Scientist: The target is a PTS EIIB type-4 domain-containing protein from Bacilli: MAIELIRIDDRLIHGQVVTTWVKQKGIEQILIINDSITNDPVQKSVFDMMAPQDVIVRTFGVEQFAEIYQKTAIKRKTLLLLTNPVDVETLLNGGVHFNYLNLGGMKFTSTRTRYTRAISLNEREKQALVNISNKGVKVSVQMIPSDKETHISELIEGEG

The starting design is a 92-residue minibinder: QIFSPLYKKLLAFLNQHFDNYREDYEEILEAPKSEQKGHARALAASLRTFLERAIKLGEKMLSDPIDIAYLKEQLKANYEEINARFQAVINQ

Computed backbone of the complex, before any changes:
Amino acid sequence: MAIELIRIDDRLIHGQVVTTWVKQKGIEQILIINDSITNDPVQKSVFDMMAPQDVIVRTFGVEQFAEIYQKTAIKRKTLLLLTNPVDVETLLNGGVHFNYLNLGGMKFTSTRTRYTRAISLNEREKQALVNISNKGVKVSVQMIPSDKETHISELIEGEG
Amino acid sequence: QIFSPLYKKLLAFLNQHFDNYREDYEEILEAPKSEQKGHARALAASLRTFLERAIKLGEKMLSDPIDIAYLKEQLKANYEEINARFQAVINQ
Repeated sequence: MAIELIRIDDRLIHGQVVTTWVKQKGIEQILIINDSITNDPVQKSVFDMMAPQDVIVRTFGVEQFAEIYQKTAIKRKTLLLLTNPVDVETLLNGGVHFNYLNLGGMKFTSTRTRYTRAISLNEREKQALVNISNKGVKVSVQMIPSDKETHISELIEGEG
Repeated sequence: QIFSPLYKKLLAFLNQHFDNYREDYEEILEAPKSEQKGHARALAASLRTFLERAIKLGEKMLSDPIDIAYLKEQLKANYEEINARFQAVINQ
């Protein structure tokens, strides 16, 4: 029962956003689940230094974490941070169980469609969120805990 | 090359985080006016902590004193630019 939140934010640790979730959920560690970062010692060092006070930051690959999850009891209150919903779908298919997904931020790019000021998605990212939702996961759009939750279906329902 | 690949890679990643603070600034301007000063104060504090820790990380990871000095100069310049934006919101 140690994974308190799974959050998508393509800026990962920025501003007050992660700190407010850490405080609200009593988070003791942040696990950044990202293949690019975990294979780059410099990026790992930068994110390690970004740790909020009294919070441990670690990085793992996507498949690597799915294996750890099956073999190891996670004891610290944990926030999982990912940059994209495709990787979250990979975790779900790899046997990482969760009922709730926070979609915090996906910034606009020329290859993404803007849905809100904080949420822009391309077709593959949108399909991953649909697939996750179809497996019974509640997908909620919310940048910080004090914001109103919006269900993902309110943003992308009827678009395909 | 006088600047190591490690220096270049480290600076590039730290600059991405400065860019995140620039985006946070733009998001403050979209928040209700009554909340903007509080957000700016919190982000200014976070930015100062980031600078202090980034300097220490550079000192730990880099061995060449020239690389370290140049890194500090680049980080401080980014900090001063972004902090000035937060201070403008705080002082409005």

Where do they meet?

Colleague: Binder helices 1 and 2 cover a hydrophobic target patch around V42, V46, F47, M49 and M50. Helix 2 also lies against target G15 and Q16, while acidic residues on helix 1 pair with target R11, K107 and R117. All structures and binding effects here are computed, not measured.

Scientist: How does the first round, E23K+L43K, fare?

Colleague: It ranks far worse than the start. Originally, binder E23 forms salt bridges with target R11 and K107, and binder L43 rests on target G15. The variant cannot be placed reliably. Charge repulsion or a buried lysine could be responsible.

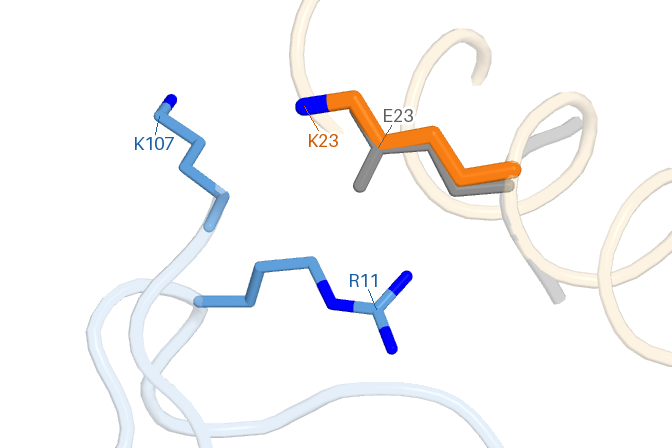
E23K is shown with the old side chain gray, the new one orange, and target R11 and K107 blue. Dashes in these pictures mark polar contacts in a single prediction; the text counts only contacts that most of the models share.

Scientist: What about E23D+F50W?

Colleague: The calculation disfavors it. Aspartate keeps the salt bridges and lies against target R11, while tryptophan on helix 2 extends phenylalanine's contact with target M49 to M50. These contacts don't explain the decline.

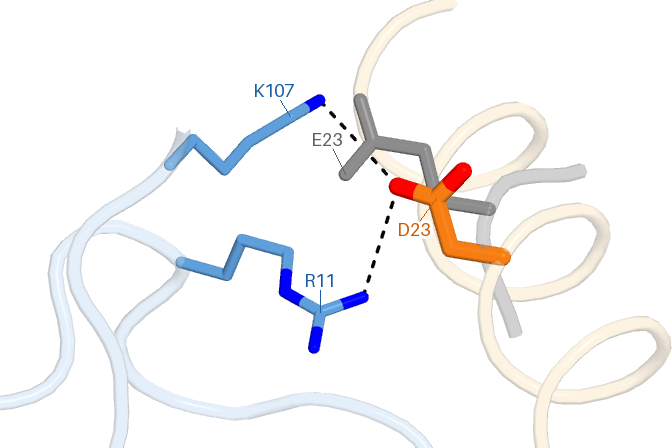
E23D is shown with target R11 and K107.

Scientist: And F50W+L57M?

Colleague: That pair is computed to be strongly unfavorable. Tryptophan again reaches target M50, and methionine touches target S45, V46 and M49 as leucine does. Between them on helix 2, binder A54 loses target M49, perhaps through crowding.

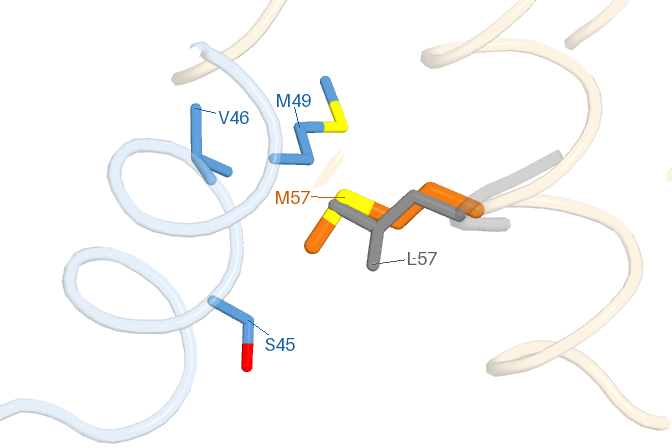
L57M appears beside target S45, V46 and M49.

Scientist: What does L6A+A42V do?

Colleague: It ranks worse. On helix 1, L6A gives up a glancing contact with target V42. On helix 2, A42V loses target Q16, and neighboring binder L43 leaves target G15. Valine may be too bulky there, though neither mutation is tested alone.

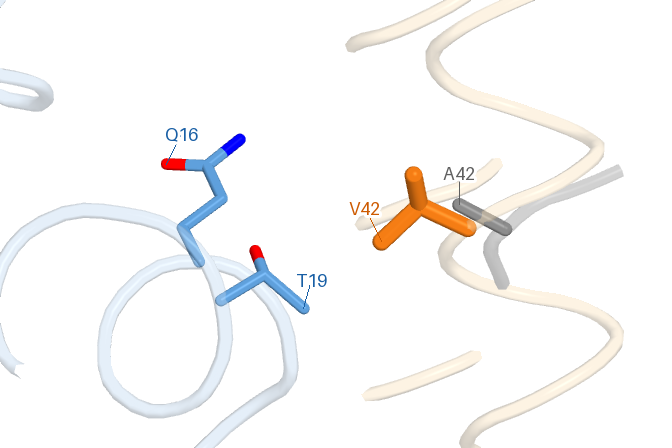
A42V is drawn with target Q16 and T19.

Scientist: How about L10K+F50L?

Colleague: It is heavily disfavored by the calculation. In the start, binder L10 and F50 cover target V42 and M49, respectively; the variant has no dependable predicted placement. Adding charge and shrinking an aromatic side chain could each disturb this hydrophobic patch.

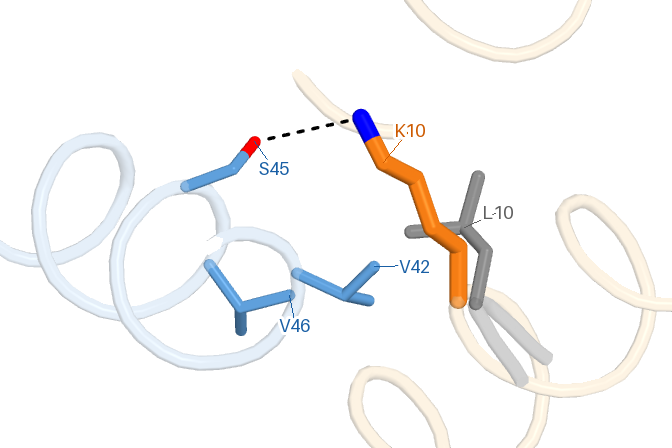
L10K is shown with target V42, S45 and V46.

Scientist: Where does Q16K+S46N rank?

Colleague: It ranks better and becomes the running best. Binder position 16, on helix 1, has no lasting target contact before or after. On helix 2, serine grazes target G15, whereas asparagine also brushes V18 and T19. That wider reach may help, but the pair shares the credit.

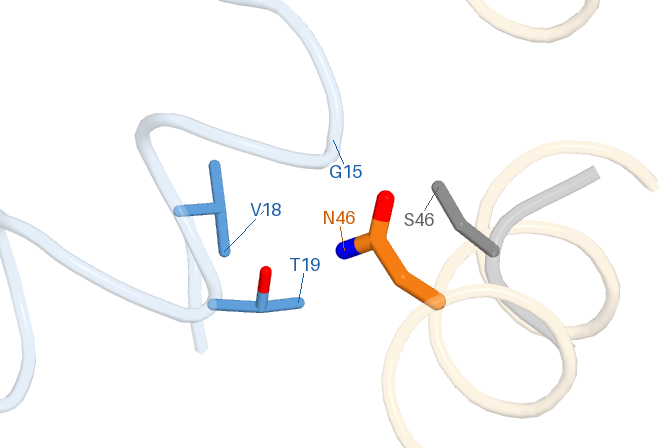
S46N appears with target G15, V18 and T19.

Scientist: What happens on adding R53M?

Colleague: The design ranks far worse. From helix 2, arginine lies against target M49 and hydrogen-bonds to the backbone of M49 and A51. Methionine keeps only the packing, suggesting that the hydrogen bonds matter.

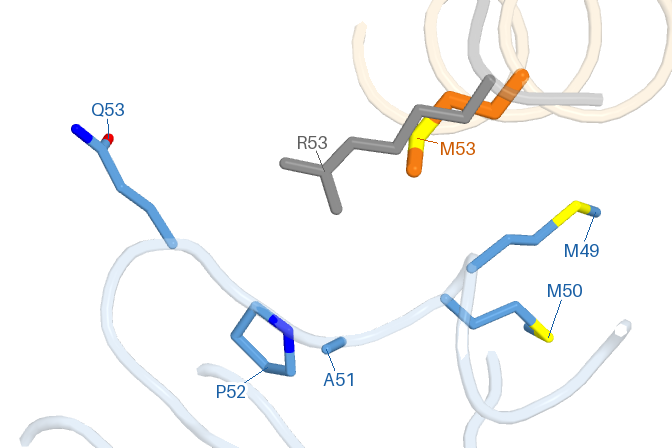
R53M is drawn beside target M49 through Q53.

Scientist: And A31R, in the binder's loop?

Colleague: It is computed to be favorable and is carried forward. Alanine makes no persistent contact, but arginine lies against target I144 and forms a salt bridge with D147. Its long stem and charged tip seem to suit that pairing of hydrophobic and acidic residues.

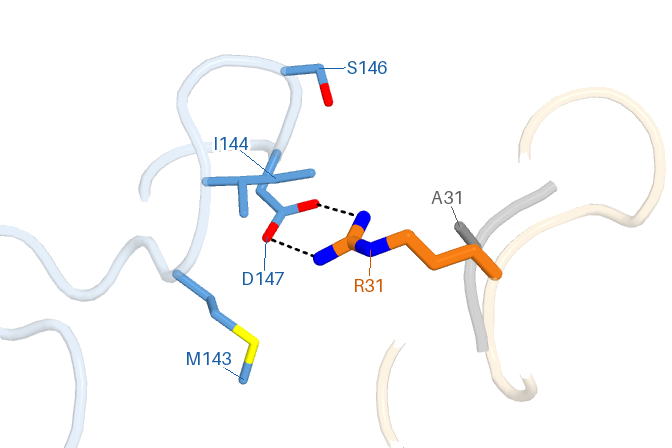
A31R is shown with target M143, I144, S146 and D147.

Scientist: What does D24E change?

Colleague: It ranks about the same, so aspartate stays. On helix 1, binder D24 now pairs with target R11 and hydrogen-bonds to H14 and the backbone of G15 and Q16. Glutamate keeps target H14 and G15 but loses R11 and Q16. Nearby packing shifts, and a new hydrogen bond from binder N46 to the target's G15 backbone may compensate.

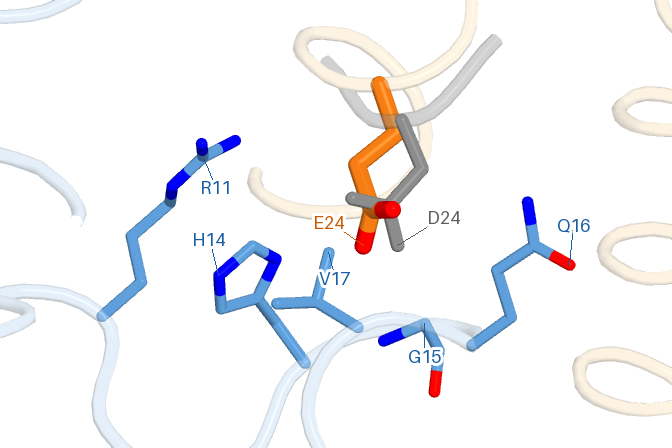
D24E appears with target R11, H14, G15 and Q16.

Scientist: How does R53V compare with the running best?

Colleague: It is disfavored by the calculation. Valine still touches target M49, but its side chain cannot supply arginine's hydrogen bonds. A new bond from the backbone of binder N20 to target R11 apparently falls short of replacing them.

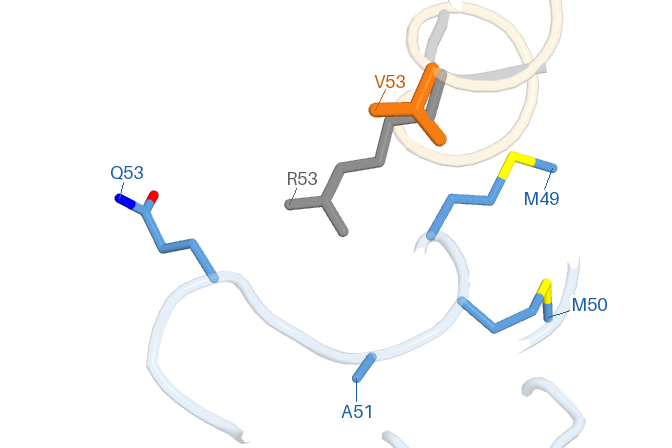
R53V is drawn with target M49, M50, A51 and Q53.

Scientist: What about E23Y?

Colleague: It is computed to be roughly neutral and isn't kept. Tyrosine trades the salt bridge with target R11 for contact with H14, while still lying against R11. Binder D24 and E30 lose their salt bridges too, so ring packing may offset lost charge pairing.

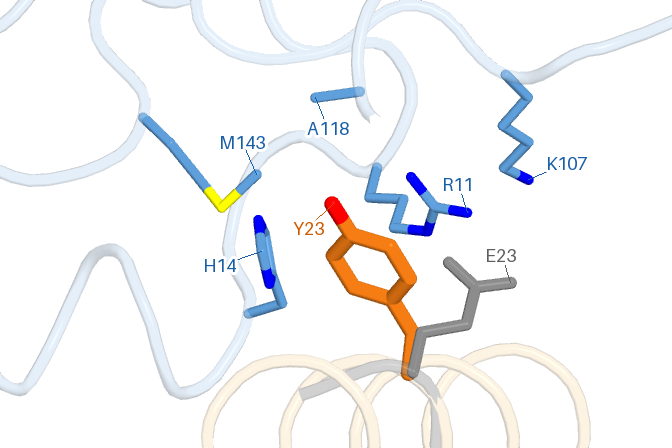
E23Y is shown among target R11, H14, K107, A118 and M143.

Scientist: And K9Y+R31Y?

Colleague: That round ranks worse. The salt bridges from binder K9, on helix 1, to target D40 and from binder R31 to target D147 both become hydrogen bonds. The tyrosines still pack, so these acids may prefer charged partners, although binder F13 and D24 also lose contacts.

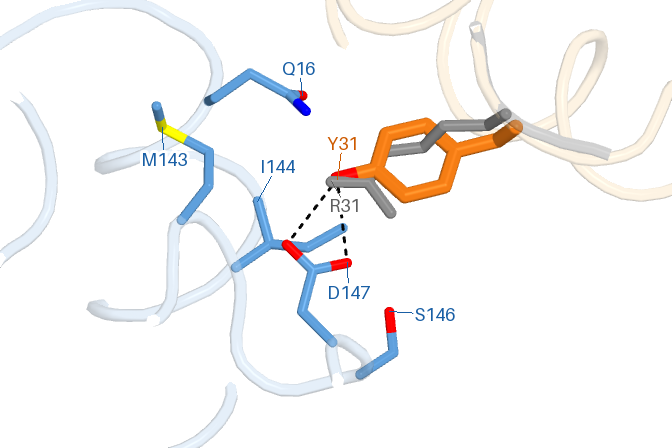
R31Y appears beside target Q16, M143, I144 and D147.

Scientist: What comes of E30P?

Colleague: The ranking hardly moves, and glutamate remains. Proline only skims target R117, giving up the salt bridge, while binder D24 gains contact with target G15. This charge pair at the end of helix 1 seems dispensable.

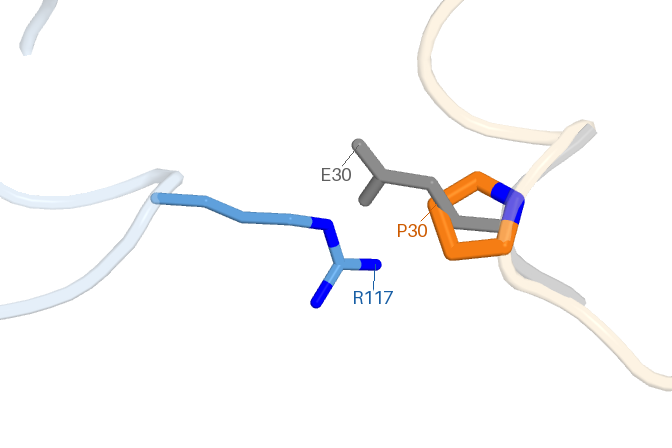
E30P is drawn with target R117.

Scientist: How does L43S do?

Colleague: The calculation strongly disfavors it. Leucine covers target G15, whereas serine merely grazes target Q16, and binder D24 loses its hold on that glutamine. Glycine leaves the target backbone exposed, and leucine plausibly fills the space above it while supporting the neighboring polar contacts.

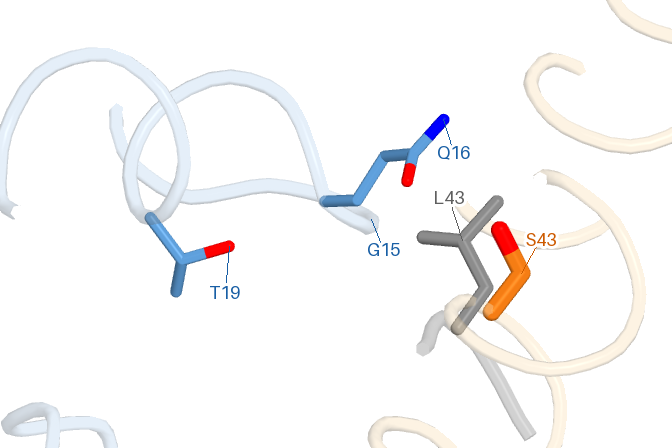
L43S is shown with target G15, Q16 and T19.

Scientist: And N46T?

Colleague: It ranks far worse. Asparagine rests against target T19 in the running best, but with threonine no reliable arrangement emerges. Since serine is tolerated in the start, branching close to the backbone may be the problem, though that is uncertain.

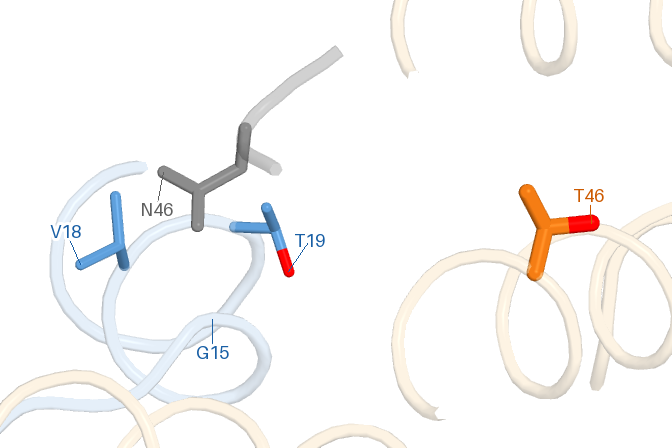
N46T, laid onto the earlier design's pose, appears with target G15, V18 and T19.

Scientist: What about H39L+M61L, both on helix 2?

Colleague: They are computed to be unfavorable together. H39L loses faint contacts with target T20 and I144, and M61L exchanges packing against target V42 for a light touch on S45. Binder D24 and A54 also lose target Q16 and M49, respectively, so the fit may loosen at both ends.

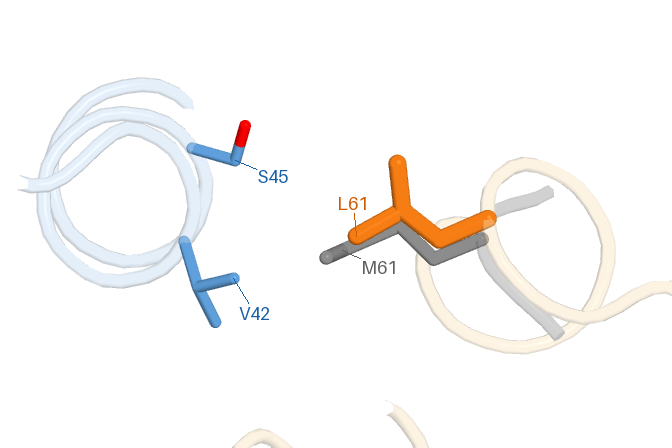
M61L is drawn beside target V42 and S45.

Scientist: How does F13V fare?

Colleague: It is favored by the calculation and becomes the running best. From helix 1, phenylalanine touches target D40, V42 and Q43. Valine keeps V42 and Q43 but swaps D40 for V46, plausibly a better match for a compact hydrophobic side chain.

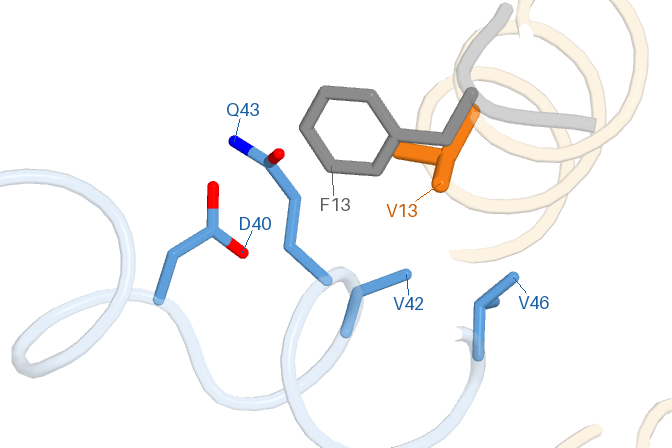
F13V is shown with target D40, V42, Q43 and V46.

Scientist: And V13T+R53Y?

Colleague: That pair ranks worse. Threonine keeps valine's contacts but brings a hydroxyl to a largely nonpolar patch. Tyrosine touches target M49 without arginine's backbone hydrogen bonds. Elsewhere, binder D24 loses target Q16 and binder E27 gains a salt bridge with target R11. Losing arginine fits the earlier declines, but threonine may contribute.

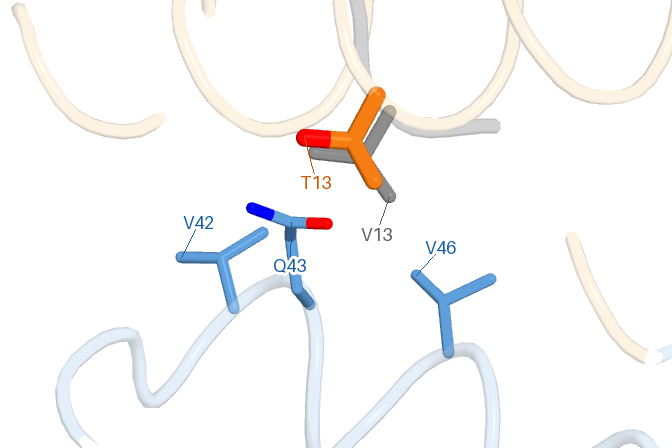
V13T appears with target V42, Q43 and V46.

Scientist: Which design is best overall?

Colleague: The one carrying F13V+Q16K+A31R+S46N, which ranks far better than the start and has a confidently predicted interface: QIFSPLYKKLLAVLNKHFDNYREDYEEILERPKSEQKGHARALAANLRTFLERAIKLGEKMLSDPIDIAYLKEQLKANYEEINARFQAVINQ

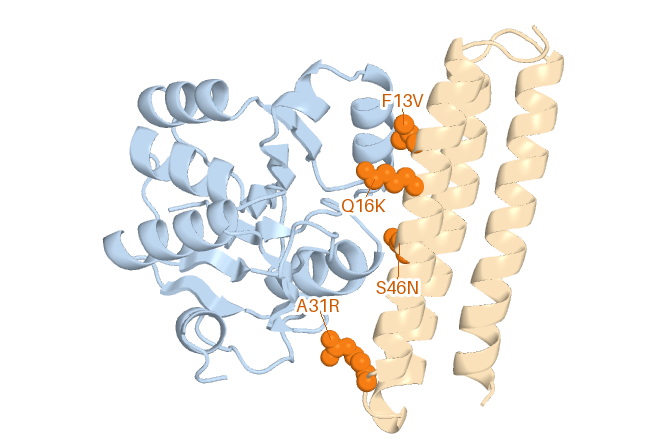
The final complex shows the target in pale blue and the binder in pale orange, with side chains that differ from the start as orange spheres.

Scientist: So what does this target want from a binder?

Colleague: The predictions favor closely fitted hydrophobic cover over target V42, V46 and M49, with compact valine at binder position 13. Binder L10, F50, L57 and M61 complete that surface, though the evidence for them comes only from paired mutations. Near target G15 and T19, the favored binder residues are leucine at 43 and asparagine at 46, the latter introduced together with K16.

Around that core, the predictions favor arginine at binder 53 to hydrogen-bond with the target backbone, arginine at 31 to reach target I144 and D147, and possibly lysine at 9 for target D40. Binder positions 23, 24 and 30 look more forgiving, accepting tyrosine, glutamate and proline, respectively. The clearest things to avoid in the binder are a hydrophobic replacement for R53, serine at 43 and threonine at 46, while lysine at the packed positions 10 and 43 is also suspect.